A tryptophan on a helix of the target, a GIY-YIG domain-containing protein, marked the site addressed by this antibody Fv. Just beyond it ran a loop bearing two acidic side chains.

Target sequence: MRIRQPCVYILASGRNGTLYTGVTSNLPARIWQHRNDVVEGFSHRYQVHMLVWYEVHELMESAISREKAIKKWNRAWKLGLIEKTNPCWCDLYPDLIP

Starting Fv: VH: QVQLVQSGAEVKKPGASVKVSCKASGYEFIGSLLHWVRQAPGQGLEWIGEFKASKQRANYNEKFKSKATMTVDTSTNTAYMELSSLRSEDTAVYYCASRKFKNEDKLSSYWGQGTLVTVSS VL: DIQMTQSPSSLSASVGDRVTITCSASSSSYIIYWYQQKPGKAPKLLIYDADILQSGVPSRFSGSGSGTDYTFTISSLQPEDIATYYCQQLLYSPRTFGQGTKVEIK

Structure prediction before any mutation:
């Protein structure tokens, strides 16, 4: 069975690039969709596909609340969040695939 | 209302080429992922490759890389697959299909009716 | 290439029976689609991403699994479910299909 864990995540177009904040119940599949399939909206139009940050939650409500909060943050706060755990801006997607 | 309509059956001799078309109505290929699949008589499904119309970029199964050429004409909303150097082993029904995600729970997925290509001497 | 092995290759069951088809991948492949193909027709997508039911597909169909092992289930077989069923992995290129499972009514 696929593990369903609520996650909030941030995609980037590159180091210090354009950012996209999202929420999902299945992070590995959602990132695959952004990278390999057509997903309508901002991330497709601006080619924002690199996973640079994510956070696992026990409840979907908690993940949604967090996602809404992060979307309202100024850019400096989003950059601070990313760089606290991922200062190299490494693509985290390989950690999700077997 | 959405339809992918493929061109009719073809009979070809070994060494010839064939071009199968797939026209969409009620749906636009730009912004979607197109793929082609074949099925030899009595056999299973075999993935040929995929094509992103908005980028005019193909990703082929290595097995078919020298055999198949996929294109999309966005002005006529028609996809094409050309098969070259046909052999009897290429006898199959060829399907076009298209899909697009609106979000993780909303996938649009459509298939053409298939085109039988028969290669015989 | 990732090999996708379906089991069984065919089965025969009665109306109302629970039918289970398995798909085993040679490497972990968590992007799994399931298709139904009726004789003479194009495949139809039933389930994507292993367990998400496509819009308009009856709730008697379901999918589950993780890692290398995936399961497709028909909770109560109906006469219109006579078809061949295929799994496909889409995590890696080429996006390989299983060999298919033919389902018949006794």
């Amino acid at each position: 069975m696929r593990i369903r864990q609520p996650c909030v995540y941030i995609l980037a177009s590159g180091r210090n690039g354009t950012l996209y904040t999202g929420v999902t119940s299945n992070l590995p599949a959602r990132i695959w969709q952004h990278r390999n399939d057509v997903v309508e909206g901002f991330s497709h139009r601006y080619q924002v596909h690199m996973l640079v940050w994510y956070e696992v939650h026990e409840l979907m409500e908690s993940a949604i609340s967090r996602e809404k909060a992060i979307k309202k943050w100024n850019r400096a706060w989003k950059l601070g969040l990313i760089e606290k755990t991922n200062p190299c801006w490494c693509d985290l997607y390989p950690d999700l695939i077997p | 209302q959405v339809q992918l309509v493929q061109s009719g059956a073809e009979v070809k001799k070994p060494g010839a080429s064939v071009k199968v078309s797939c026209k969409a109505s009620g749906y636009e290929f730009i912004g979607s992922l197109l793929h082609w699949v074949r099925q030899a008589p009595g056999q299973g499904l075999e993935w040929i490759g995929e094509f992103k119309a908005s980028k005019q970029r193909a990703n082929y199964n290595e097995k078919f890389k020298s055999k198949a050429t996929m294109t999309v004409d966005t002005s006529t909303n028609t996809a094409y697959m050309e098969l070259s150097s046909l052999r009897s082993e290429d006898t199959a029904v060829y399907y076009c299909a298209s899909r697009k995600f609106k979000n993780e729970d909303k996938l649009s997925s459509y298939w053409g009716q298939g085109t039988l290509v028969t290669v015989s001497s | 290439d990732i090999q996708m092995t379906q089991s069984p290759s065919s089965l025969s069951a009665s109306v109302g029976d629970r039918v289970t088809i398995t798909c085993s991948a040679s490497s972990s492949s968590y992007i799994i689609y399931w298709y139904q193909q009726k004789p003479g027709k194009a495949p139809k997508l039933l389930i994507y991403d292993a367990d998400i039911l496509q819009s308009g597909v009856p709730s008697r169909f379901s999918g589950s699994g993780s890692g290398t092992d995936y399961t497709f289930t028909i909770s109560s077989l109906q006469p219109e479910d006579i078809a061949t069923y295929y799994c496909q992995q889409l995590l890696y290129s080429p996006r390989t299909f299983g060999q298919g499972t033919k389902v018949e009514i006794k």

HC and LC denote the binder's heavy and light chains, and numbering is sequential along each chain. All structures and binding effects described here were predicted, not measured, and may be mistaken.

At the start, LC Ile31 and Leu90 lay against target Trp32, while HC Phe101 paired its backbone with those of target Val38 and Glu40. Each variant was built from, and compared with, the best design so far, called the parent sequence. Substitutions were carried forward only where stated.

Changing LC leucine 90 to valine, in CDR-L3, was expected to hurt greatly. The leucine had packed against target Trp32 and hydrogen-bonded to it through its own backbone. The shorter, beta-branched valine may have fitted the ring less well, and no reliable binding pose emerged.

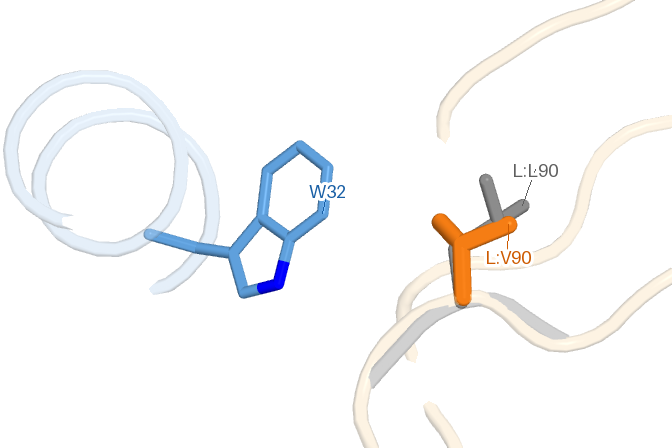
LC leucine 90 to valine beside target Trp32, with the old side chain gray, the new one orange and the target blue. Throughout, dashed lines are the polar contacts of just the one model drawn; a bond that most other predictions lack is treated as absent in the text.

HC leucine 33 to methionine and LC tyrosine 33 to lysine, in each chain's first CDR, were together expected to hurt badly. The leucine had grazed target Asn36 through Val38, and the tyrosine target Trp32 and Asp37. Such light contacts did not explain why the variant could not be placed with confidence.

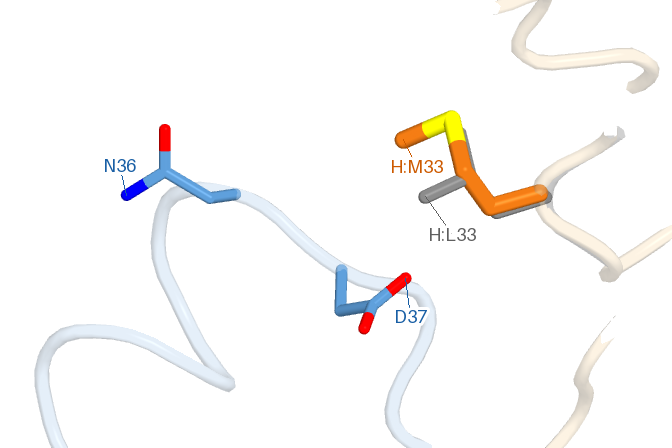
HC leucine 33 to methionine near target Asn36 and Asp37, overlaid on the earlier pose.

In CDR-L1, LC serine 28 to phenylalanine with LC isoleucine 31 to methionine was expected to hurt severely. The serine had rested on target Pro98, and the isoleucine on target Ala29 and Trp32. The pose became uncertain, perhaps through added bulk at one position or added flexibility at the other.

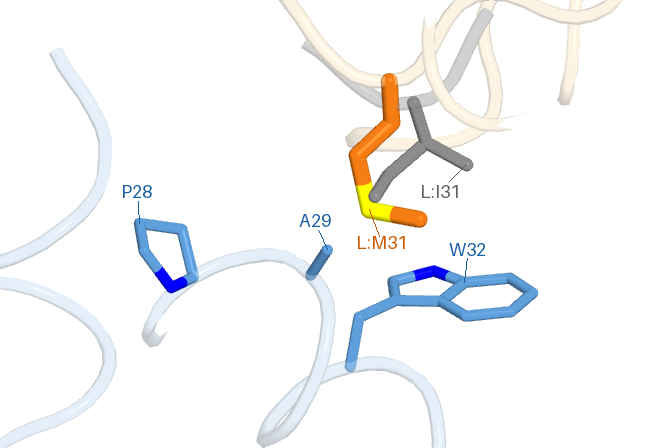
LC isoleucine 31 to methionine, with target Pro28, Ala29 and Trp32.

HC lysine 55 to arginine and LC alanine 50 to glutamate, in each chain's second CDR, were expected to help, and both entered the parent sequence. The lysine's hydrogen bond to target Gln47 gave way to arginine packing against target Asp37 and Gln47. The alanine had lacked a steady partner, whereas glutamate formed salt bridges with target Arg2 and Arg4. LC Tyr30 and Tyr92 also gained hydrogen bonds to the backbone of the target's C-terminal tail. Better charge matching was a plausible cause, although neither substitution was tested alone.

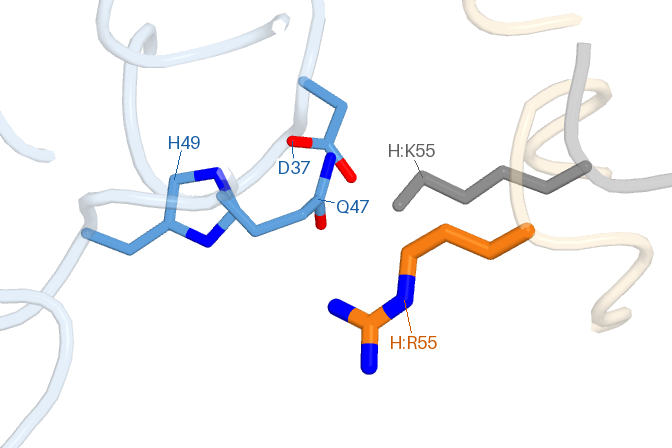
HC lysine 55 to arginine, with target Asp37, Gln47 and His49.

The pairing of HC arginine 99 to proline in CDR-H3 with LC isoleucine 52 to lysine in CDR-L2 was expected to help greatly, and both were kept. The arginine, originally salt-bridged to target Asp37, by now only brushed target Trp32 and Val38, and proline brushed just the latter. LC position 52 made no lasting contact in either form. Elsewhere, HC Leu33 gained a backbone-to-backbone hydrogen bond with target Asp37, and HC Arg55 bonded to the backbone of target Arg35. Proline may have stiffened its loop favorably, but its share of the gain could not be separated.

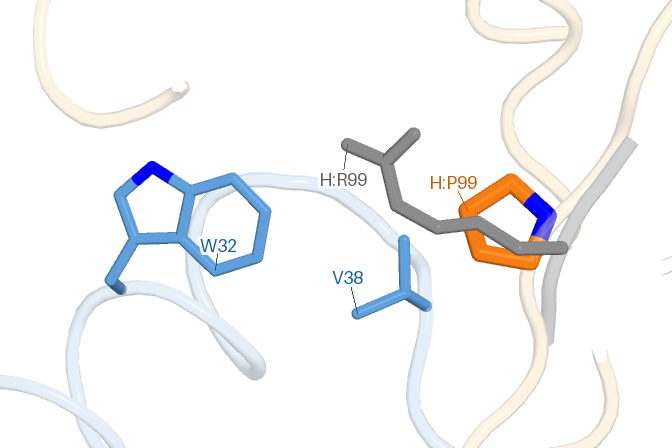
HC arginine 99 to proline, with target Trp32 and Val38.

HC serine 54 to valine in CDR-H2, with LC tyrosine 92 to leucine in CDR-L3, was expected to hurt markedly. The serine had no steady contact, and valine merely skimmed target His44 and Gln47. Leucine, having no hydroxyl, lost the tyrosine's hydrogen bond to the backbone of target Pro98. The bonds from HC Leu33 and LC Tyr30 to the target backbone also disappeared.

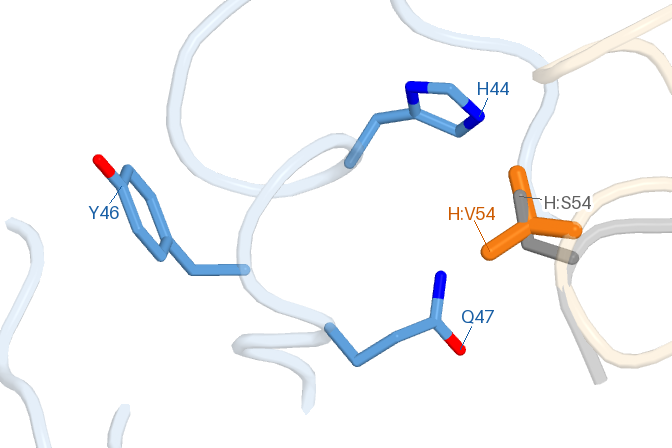
HC serine 54 to valine, with target His44, Tyr46 and Gln47.

A variant combining HC serine 32 to leucine in CDR-H1 and HC lysine 52 to arginine in CDR-H2 was expected to hurt badly. The serine had only grazed target Asp37, but the lysine had bonded to the backbone of target Arg35 and lain along Asn36 and Asp37. Neither replacement held a contact, and the pose shifted even though the positive charge was preserved.

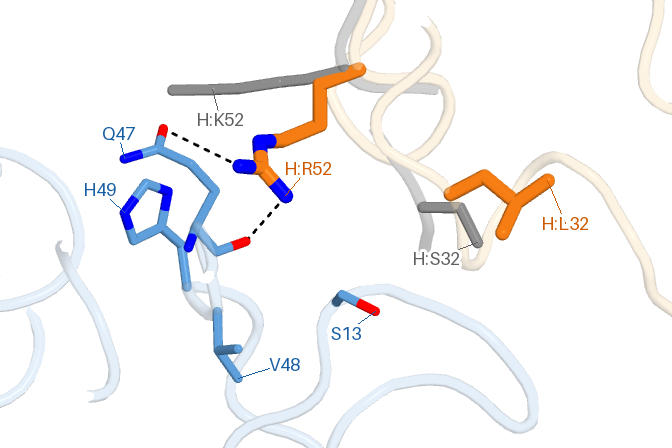
HC serine 32 to leucine and lysine 52 to arginine near target Gln47, Val48 and His49, with the old binder overlaid on the new pose.

LC aspartate 49 to leucine and glutamate 50 to tyrosine in CDR-L2, plus LC leucine 91 to isoleucine in CDR-L3, were expected to hurt severely. The aspartate had touched the target only lightly, but the glutamate had bridged to target Arg2 and Arg4, and the leucine had packed against target Ile97. No dependable pose remained, possibly because two negative charges had been removed opposite a basic patch.

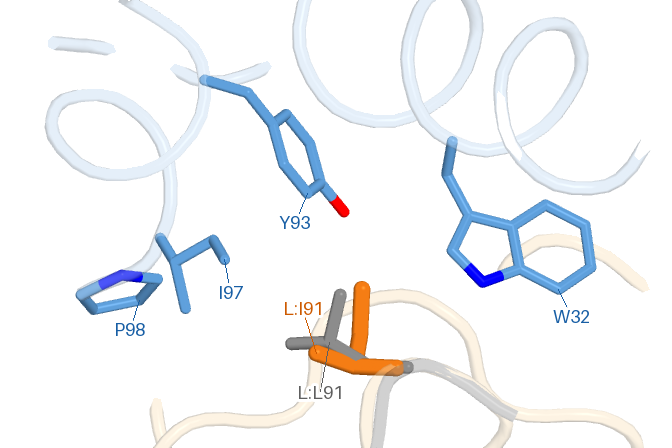
LC leucine 91 to isoleucine, with target Trp32, Tyr93, Ile97 and Pro98.

On its own, HC lysine 52 to valine was expected to hurt greatly. Valine had neither the amino group that had bonded to the backbone of target Arg35 nor the long chain that had lain along target Asn36 and Asp37. The complex could not be modelled confidently, suggesting that lysine's reach and hydrogen bonding mattered here.

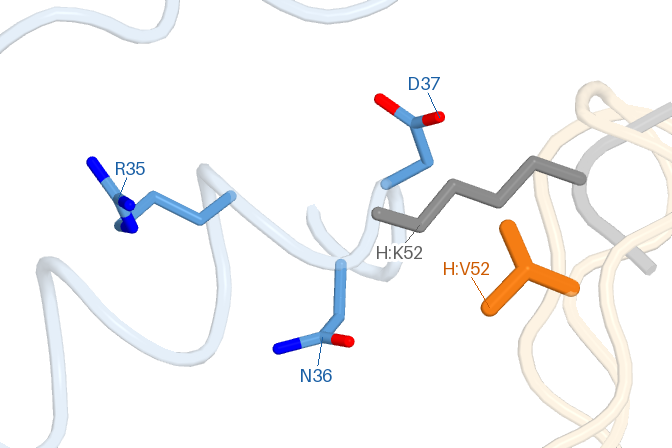
HC lysine 52 to valine, with target Arg35, Asn36 and Asp37.

HC arginine 55 to tyrosine, joined by LC tyrosine 30 to glutamine in CDR-L1, was expected to hurt badly. The arginine had formed a salt bridge with target Asp37 and hydrogen bonds to target His49 and the Arg35 backbone. LC Tyr30 had nestled among target Arg2, Pro28, Ile97 and Pro98. Losing either the charge or the ring packing could have accounted for the lack of a credible pose.

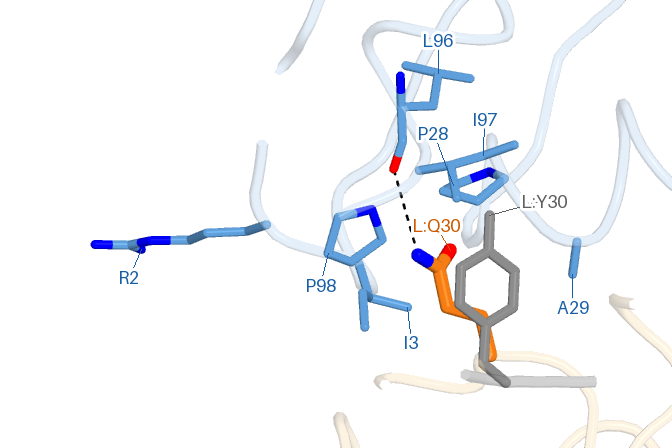
LC tyrosine 30 to glutamine, with target Arg2, Pro28 and Leu96 through Pro98.

Together, HC serine 32 to lysine and HC glutamate 104 to aspartate, the latter in CDR-H3, were expected to hurt markedly. Lysine traded a glancing contact with target Asp37 for one with target Glu40. The glutamate had hydrogen-bonded to target Thr24 and Ser25, which aspartate, one methylene shorter, apparently could not reach. HC Leu33 and Lys52 also lost their hold on target Asp37.

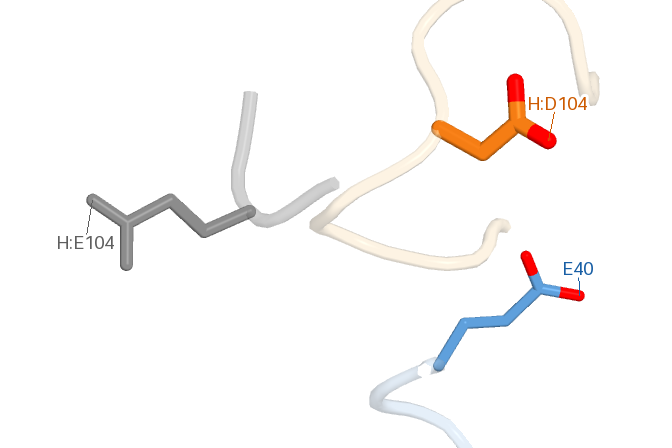
HC glutamate 104 to aspartate and target Glu40, with the old binder overlaid on the new pose.

HC isoleucine 30 to serine and leucine 34 to isoleucine in CDR-H1, along with LC tyrosine 30 to phenylalanine, were expected to help, and all three joined the parent sequence. Neither HC position contacted the target steadily, before or after. Phenylalanine kept the ring packing but gave up the hydrogen bond to the backbone of target Leu96, so the hydroxyl seemed dispensable. HC Ser54 gained a hydrogen bond to target Asp37 and HC Pro99 settled against target Val38, while LC Leu91 left target Ile97. The contacts did not reveal which substitution was responsible.

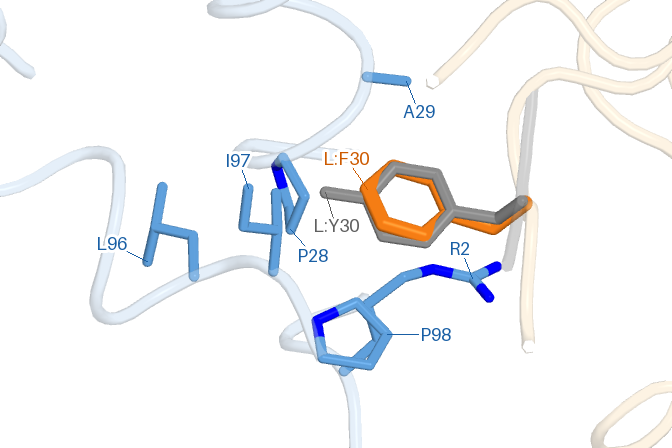
LC tyrosine 30 to phenylalanine, with target Arg2, Pro28 and Leu96 through Pro98.

The combination of HC lysine 102 to histidine in CDR-H3, LC isoleucine 31 to tyrosine in CDR-L1 and LC aspartate 51 to glutamate in CDR-L2 was expected to hurt greatly. Histidine gained a hydrogen bond to target Glu40, and tyrosine bonded to the backbone of target Pro28 and Ala29. However, the aspartate's salt bridge to target Arg4 vanished, and LC Phe30 came away from target Pro28 and Ile97. The new bonds apparently did not repay those losses.

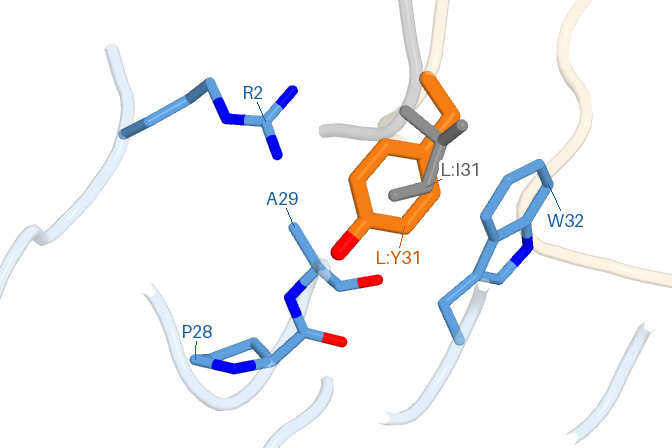
LC isoleucine 31 to tyrosine, with target Arg2, Pro28, Ala29 and Trp32.

Changing LC serine 29 to valine in CDR-L1 was expected to help, and this variant became the parent sequence. Serine had no steady contact, and valine only grazed target Pro98. Meanwhile, HC Pro99 lost its packing against target Val38, and LC Asp49 its hydrogen bond to target Gln33. The contacts left the improvement unexplained.

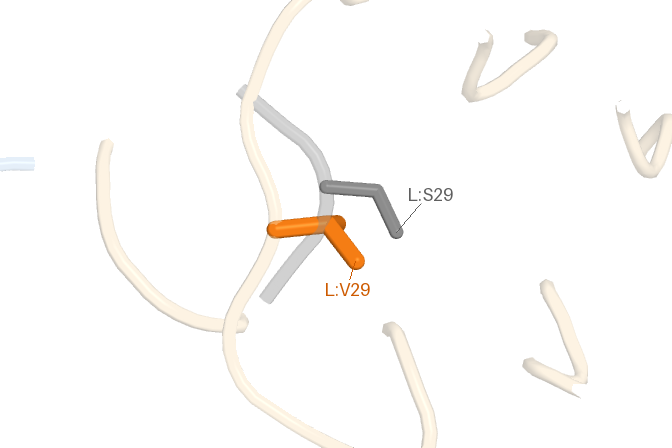
LC serine 29 to valine, with no target residue near enough to draw.

LC leucine 90 to valine, tried in this newer background, was expected to hurt severely. This time valine retained both the packing and the backbone hydrogen bond with target Trp32. The contacts gave no reason for the drop, but the repeated result pointed to a preference for leucine's shape.

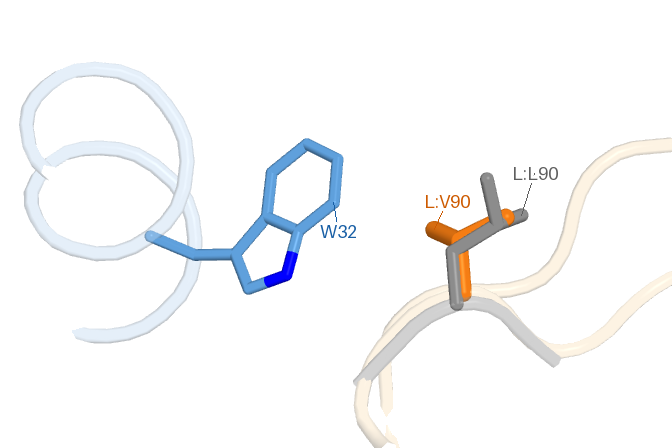
LC leucine 90 to valine, with target Trp32.

At the same position, LC leucine 90 to tyrosine was expected to hurt greatly. The same interactions with target Trp32 persisted. Since both a smaller and a larger side chain fared poorly, the exact fit probably mattered more than contact alone.

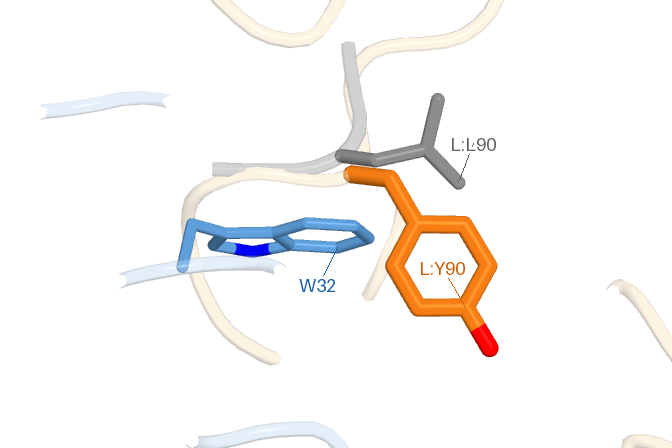
LC leucine 90 to tyrosine, with target Trp32.

HC leucine 33 to arginine, with LC arginine 95 to phenylalanine in CDR-L3, was expected to hurt badly. The new arginine bonded to target Asn36 but gave up the leucine's backbone pairing with target Asp37 and its packing against Val38. Phenylalanine could not replace the hydrogen bond from LC Arg95 to target Asn36. HC Lys52 also lost its contacts with target Arg35 through Asp37, perhaps displaced by the incoming arginine.

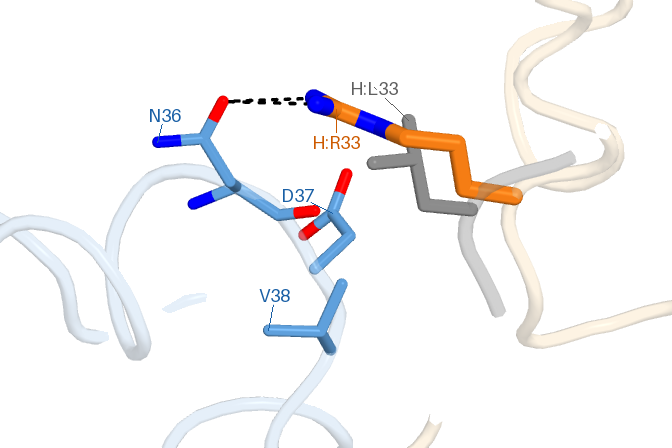
HC leucine 33 to arginine, with target Asn36, Asp37 and Val38.

A variant carrying HC serine 54 to leucine, HC phenylalanine 101 to methionine in CDR-H3 and LC serine 28 to leucine was expected to hurt markedly. HC Leu54 packed against target Gln47 but forfeited hydrogen bonds to it and to target Asp37. Methionine preserved the backbone pairing but lost the ring's packing against target Val38, and HC Leu33 came away from that valine too. LC Leu28 rested on target Pro98, as serine had.

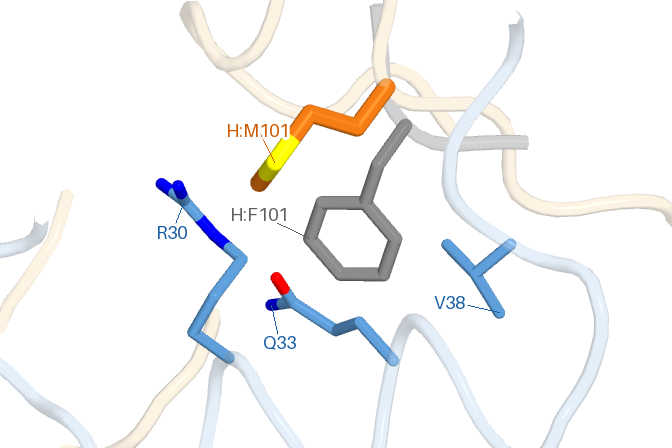
HC phenylalanine 101 to methionine, with target Arg30, Gln33 and Val38.

The best design overall was the variant that introduced LC Val29. It also carried HC Ser30, Ile34, Arg55 and Pro99 and LC Phe30, Glu50 and Lys52. It was predicted to be far better than the start, with a confidently modelled interface.

Final Fv: VH: QVQLVQSGAEVKKPGASVKVSCKASGYEFSGSLIHWVRQAPGQGLEWIGEFKASRQRANYNEKFKSKATMTVDTSTNTAYMELSSLRSEDTAVYYCASPKFKNEDKLSSYWGQGTLVTVSS VL: DIQMTQSPSSLSASVGDRVTITCSASSSVFIIYWYQQKPGKAPKLLIYDEDKLQSGVPSRFSGSGSGTDYTFTISSLQPEDIATYYCQQLLYSPRTFGQGTKVEIK

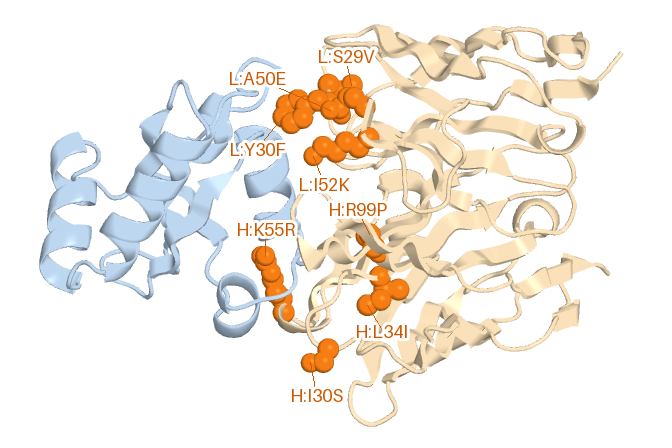
The whole final complex, with the target pale blue, the binder pale orange and side chains that differ from the start as orange spheres.

Along target Arg35 through Glu40, the predictions favored polar side chains backed by main-chain pairing: lysine at HC 52, serine at HC 54 and arginine at HC 55, with HC Leu33 and Phe101 bonding to the target backbone and covering target Val38. Around target Trp32 and the C-terminal tail, they favored fitted hydrophobic groups, namely leucine at LC 90, isoleucine at LC 31 and an aromatic ring at LC 30, with LC Tyr92 and Arg95 supplying nearby hydrogen bonds. Acidic residues were preferred at LC 50 and 51, facing target Arg4, and at HC 104, where glutamate reached target Thr24 and Ser25.

The clearest changes to avoid were replacements of LC Leu90 and HC Lys52, since these were tested singly, whereas the other preferences were inferred from combined substitutions. The predictions also disfavored most variants that put hydrophobic groups in place of polar contacts, and they showed that conserving a charge did not ensure that its contact survived.